The target was a MarR family transcriptional regulator from Pseudomonadota.

Target sequence: MPNEKRDLSDETVTAWARLVRISQAVLSKVEADLKAADLPPLSWYDALLELERARPDGLRPYQLQERMLLAQYNMSRLTDRLAKAGYIEREDCSDDGRGQILKIDSAGRGLLQRMWPVYRKAIAAHFAEKLDTDETAALSRMLIKLR

Starting binder sequence: MRTLDEIKSKVPKEYHDDKESYNAYILGMIIQLIVNDPSISDEEIKSSLIDFYKDSGQDIEKAIIRFERLLAYKNQ

All structures and binding effects described here were predicted by computation, and none was measured.

## Step 1: E20D and R66N

The E20D/R66N variant was compared with the baseline, initially the starting binder, and its predicted binding was much worse. Binder E20, in helix 2, had formed salt bridges with target R55 and R109. Binder R66, in helix 4, had paired with target D105 and hydrogen-bonded to the G86 backbone. The variant could not be placed reliably. Both replacements shortened the reach of a side chain, but their effects could not be separated.

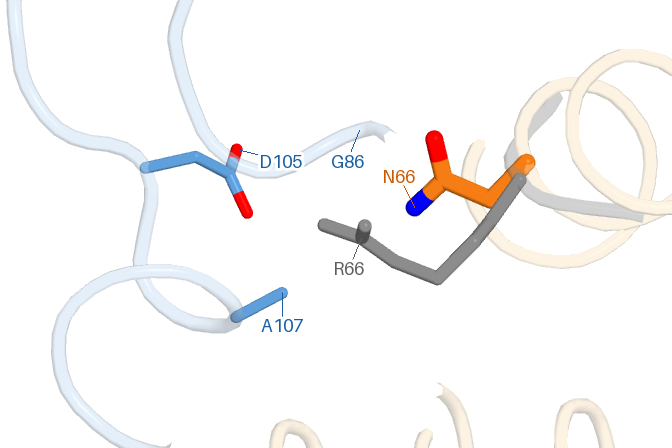
R66N laid onto the earlier design's pose near target G86, D105 and A107, with the old side chain gray, the new one orange and target residues blue. The close-ups each come from a single predicted structure, whose polar contacts are dashed; the text goes by what most predictions agree on, which may be fewer bonds.

## Step 2: Y73W

Introducing Y73W lowered the binder's predicted affinity. Binder Y73, in helix 4, had rested against target K84 and A85, whereas the tryptophan variant had no dependable binding position. The larger indole ring may have fitted this surface poorly.

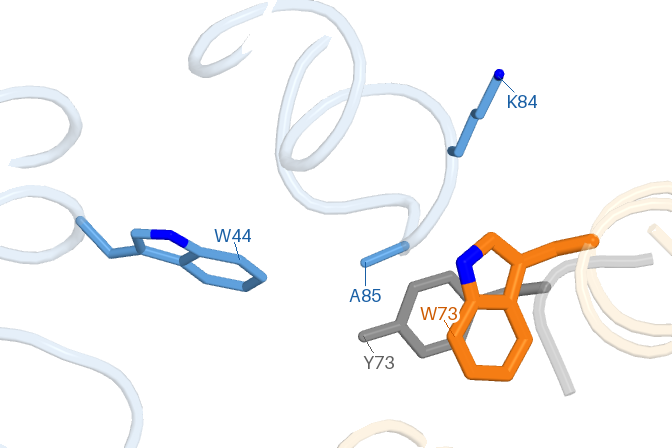
Y73W beside target W44, K84 and A85.

## Step 3: G28A

With G28A, the binder was predicted to bind far more strongly, and it became the baseline. The glycine, in helix 2, had made a backbone hydrogen bond to target R114. Alanine instead packed against target G110 and L111, and binder Q32 also reached L111. The binder's E20 salt bridge to target R55, S21 hydrogen bond to Q113 and A24 packing on R109 were lost. The added methyl group probably filled a small space, and alanine also favors helix formation more than glycine does.

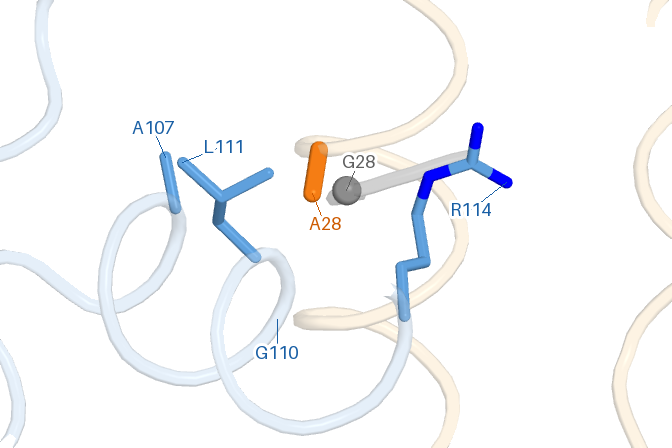
G28A among target A107, G110, L111 and R114.

## Step 4: Y73E

In the model, binding fell sharply after Y73E. Glutamate still touched target K84 but lost the tyrosine's contact with A85. It formed no salt bridge with the lysine, which suggested that a broad packing surface mattered more here than opposite charge.

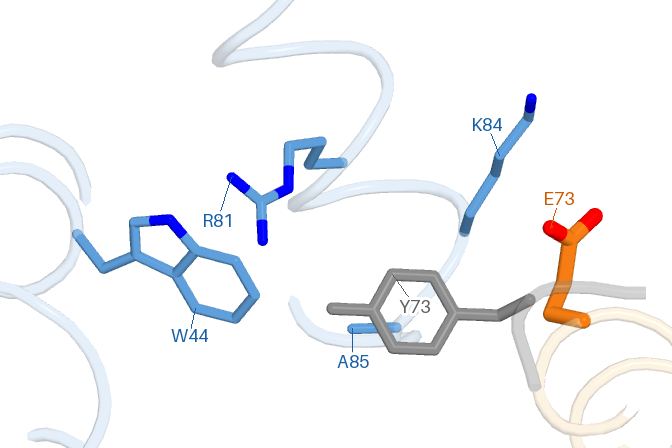
Y73E near target W44, R81, K84 and A85.

## Step 5: A24Y

The A24Y variant was predicted to bind much worse than the baseline. Binder A24, in helix 2, had only grazed target S106, G110 and Q113, and with tyrosine the complex became uncertain. There was probably too little room for a ring so close to the target helix.

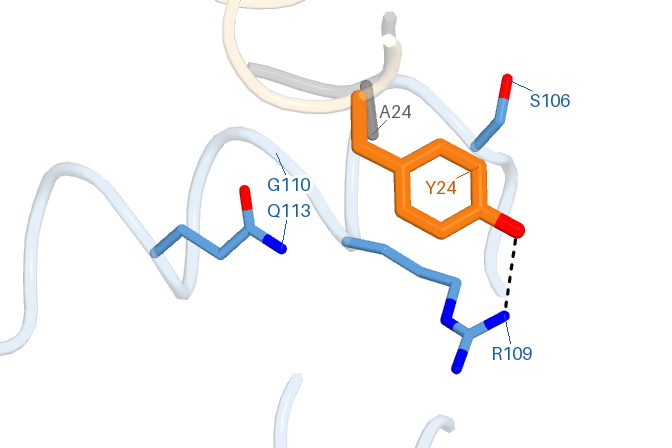
A24Y facing target S106, R109, G110 and Q113.

## Step 6: Y25L

Introducing Y25L greatly reduced predicted affinity. Leucine packed against target Q113 and R114 from helix 2, as the tyrosine had, and binder S21 even gained hydrogen bonding to Q113. These contacts did not explain the loss, although a flat ring may have covered the long target side chains better than a branched group.

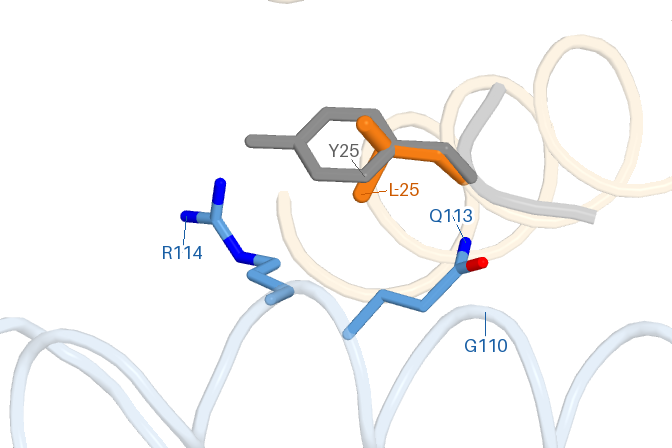
Y25L alongside target G110, Q113 and R114.

## Step 7: L27R and Y73R

Carrying L27R and Y73R, the binder was a far weaker predicted partner than the baseline. Binder L27, in helix 2, had packed on target A107, and Y73 on target K84 and A85. No reliable arrangement emerged for the variant. Both mutations put positive charge into packing sites, one beside a lysine, so either could have been responsible.

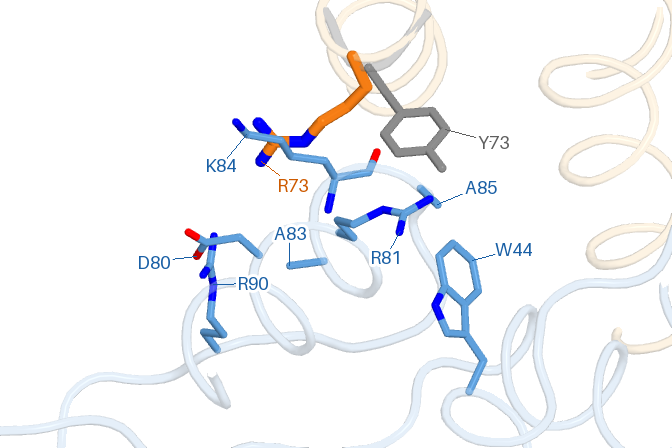
Y73R laid onto the earlier design's pose near target W44, D80, R81, A83, K84, A85 and R90.

## Step 8: Y25F

Modelled binding declined after Y25F. Phenylalanine preserved the packing against target Q113 and R114, and the penalty was smaller than with leucine. The comparison suggested that both the ring and the hydroxyl group contributed, although no specific contact accounted for the hydroxyl's value.

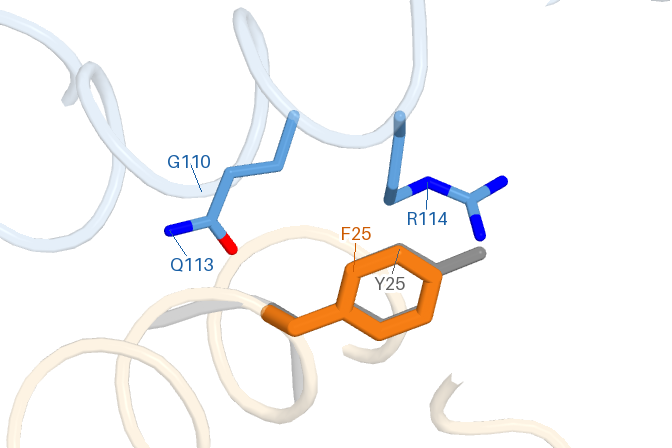
Y25F next to target G110, Q113 and R114.

## Step 9: I31D

Against the baseline, the predicted binding of the I31D variant was much worse. Binder I31, in helix 2, had lain against target Y87, and the aspartate variant lacked a trustworthy pose. Replacing this hydrophobic contact with a carboxylate, which is costly to remove from water, was the likely cause.

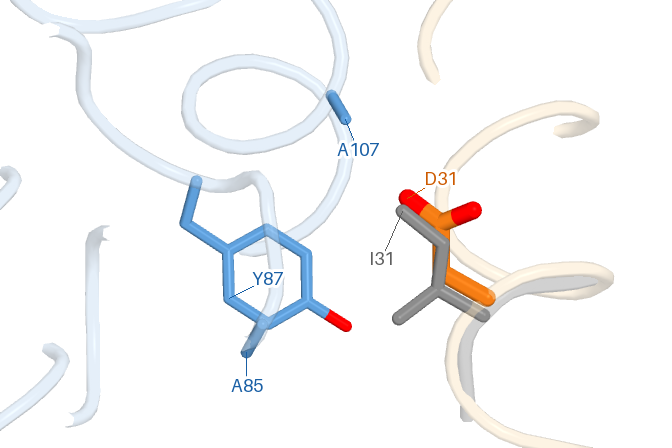
I31D near target A85, Y87 and A107.

## Step 10: R66Q

Introducing R66Q raised predicted affinity, and the mutation was kept. Arginine had bound target D105 and the G86 backbone, whereas glutamine hydrogen-bonded to the backbone of target A85. Binder R69 took over the D105 salt bridge, while binder A72 and Y73 gained packing on target K84 and W44, respectively. The shorter, neutral side chain may have let helix 4 settle more closely.

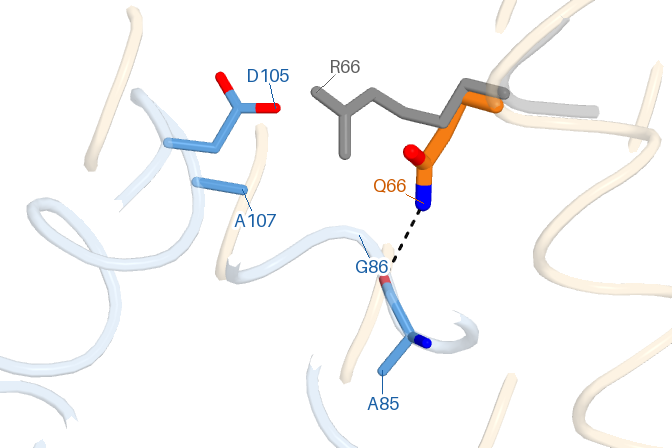
R66Q with target A85, G86, D105 and A107.

## Step 11: T3S

The binder with T3S was predicted to bind more strongly and replaced the baseline. Neither threonine nor serine at this N-terminal loop position made a persistent contact with the target. Binder Q76 gained a hydrogen bond to target K84, but how the mutation might have caused this was unclear.

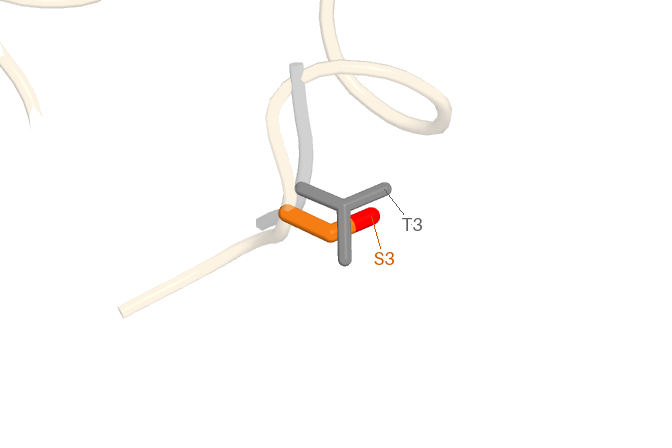
T3S, with no target residue close enough to be drawn.

## Step 12: Y25Q and A28Y

According to the model, binding dropped steeply after Y25Q and A28Y. Binder Y25 had packed on target Q113 and R114, and A28 on target G110 and L111. The variant had no well-defined placement. Losing the ring at 25 and crowding the space at 28 were both plausible causes, and neither was isolated.

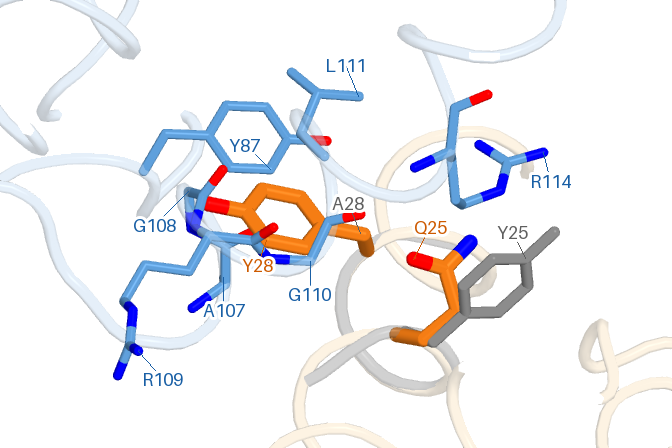
A28Y and Y25Q laid onto the earlier design's pose near target Y87, A107, G108, R109, G110, L111 and R114.

## Step 13: N75K

The N75K variant was predicted to bind about as well as the baseline and was not retained. Neither side chain at this helix 4 position engaged the target consistently. Neighboring binder Q76 switched its hydrogen bond from target K84 to D80, apparently an even exchange.

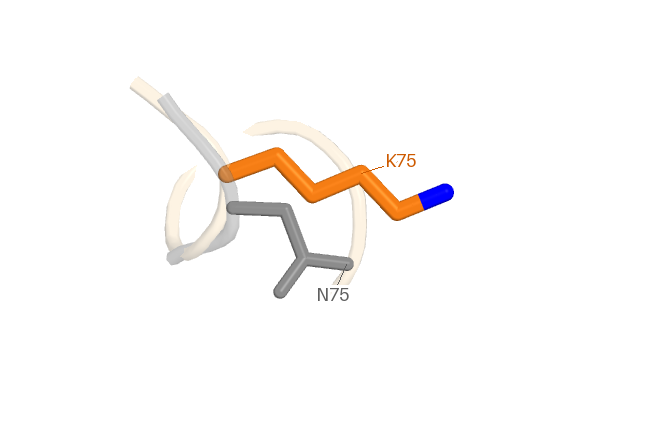
N75K, with no target residue near enough to be shown.

## Step 14: A24S

Introducing A24S left predicted affinity about the same, so alanine stayed. Alanine had brushed target S106, A107 and G110, while serine hydrogen-bonded to the S106 backbone. The new bond may only have repaid the cost of taking a hydroxyl out of water. Unlike tyrosine, serine appeared small enough to fit.

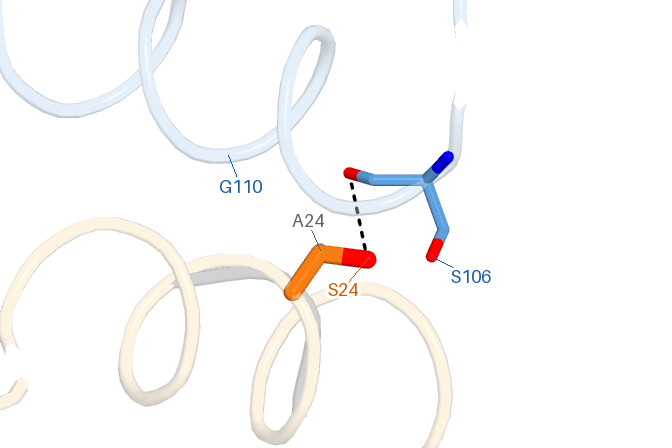
A24S opposite target S106 and G110.

## Step 15: V35I and D42E

With V35I and D42E, the binder was a stronger predicted partner, and both mutations were carried forward. In helix 2, V35 had made no lasting target contact, whereas the larger isoleucine just reached target A85. Position 42, in helix 3, had no regular contact before or after. Binder A28 also gained a backbone hydrogen bond to target Y87. The benefit could not be assigned to either mutation alone.

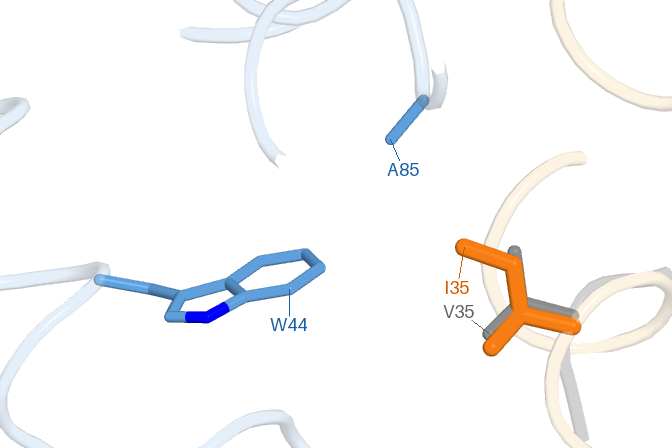
V35I near target W44 and A85.

## Step 16: A28G

Computed binding moved far downward after A28G. Glycine kept the backbone hydrogen bond to target Y87 and regained the one to R114, but lost alanine's packing on G110 and L111. New contacts from binder A24, Q32 and Q76 to target S106, Y87 and D80, respectively, did not compensate. This reversal of step 3 supported the importance of the methyl group.

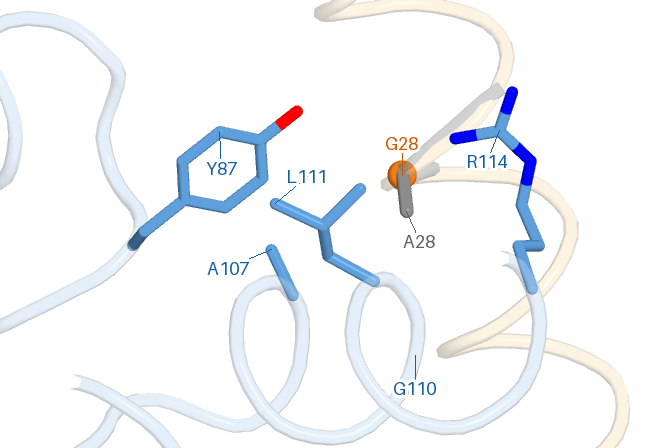
A28G among target Y87, A107, G110, L111 and R114.

## Step 17: Q66M

The Q66M variant was judged by the model to bind worse than the baseline. Methionine packed on target G86 but could not reproduce glutamine's hydrogen bond to the A85 backbone. Exposed target backbone here seemed better served by a hydrogen-bond donor, although the earlier arginine had shown that donating a bond was not the only consideration.

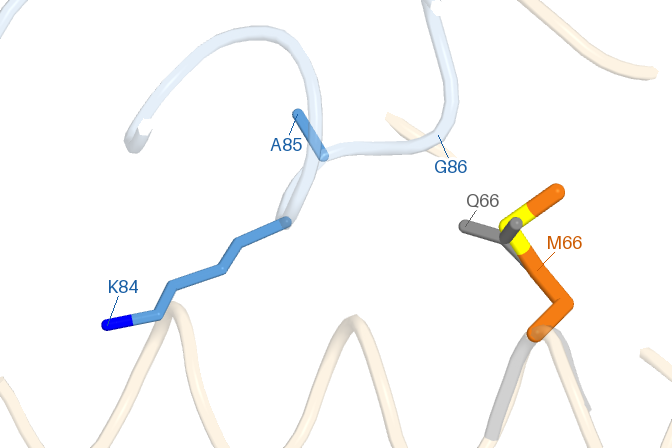
Q66M beside target K84, A85 and G86.

## Step 18: Q76E

Introducing Q76E kept predicted affinity roughly unchanged, and the baseline stood. The binder's C-terminal glutamine had lightly touched target D80, R81 and K84. Glutamate formed salt bridges with R81 and K84 and packed on K84, but also approached the negatively charged D80. Attraction and repulsion may have cancelled.

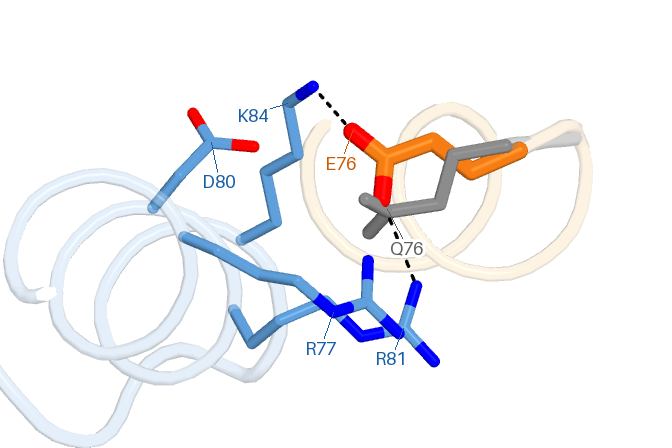
Q76E near target R77, D80, R81 and K84.

## The final design

The best design came from step 15 and carried T3S, G28A, V35I, D42E and R66Q. It was predicted to bind far better than the starting binder, with a confidently modelled interface.

Final binder sequence: MRSLDEIKSKVPKEYHDDKESYNAYILAMIIQLIINDPSISEEEIKSSLIDFYKDSGQDIEKAIIQFERLLAYKNQ

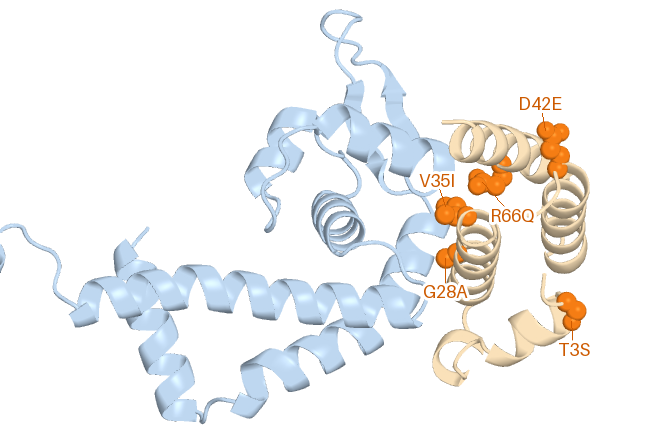
The final complex, with the target pale blue, the binder pale orange and side chains that differ from the start shown as orange spheres.

## What the predictions favored

Binder helices 2 and 4 carried most of the interface. In helix 2, the predictions favored alanine at 28 against target G110 and L111, tyrosine at 25 against Q113 and R114, and a hydrophobic residue at 31 against A85 and Y87. Position 24 accepted the small side chains of alanine and serine. Binder L27 on target A107 and the E20 salt bridge to R109 persisted, but neither position was tested alone.

In helix 4, the predictions favored glutamine at 66, hydrogen-bonded to the target A85 backbone, with binder R69 pairing with target D105. Tyrosine was preferred at 73, where it finally packed against target W44, R81, K84 and A85 and hydrogen-bonded to R81.

The predictions argued against bulk at 24, glycine at 28, negative charge at 31 or 73, methionine at 66, and even aromatic replacements for either interface tyrosine at 25 or 73. Added polar contacts at 24 and 76 brought no clear predicted gain, which suggested that this surface rewarded close fit more than extra hydrogen bonds or salt bridges.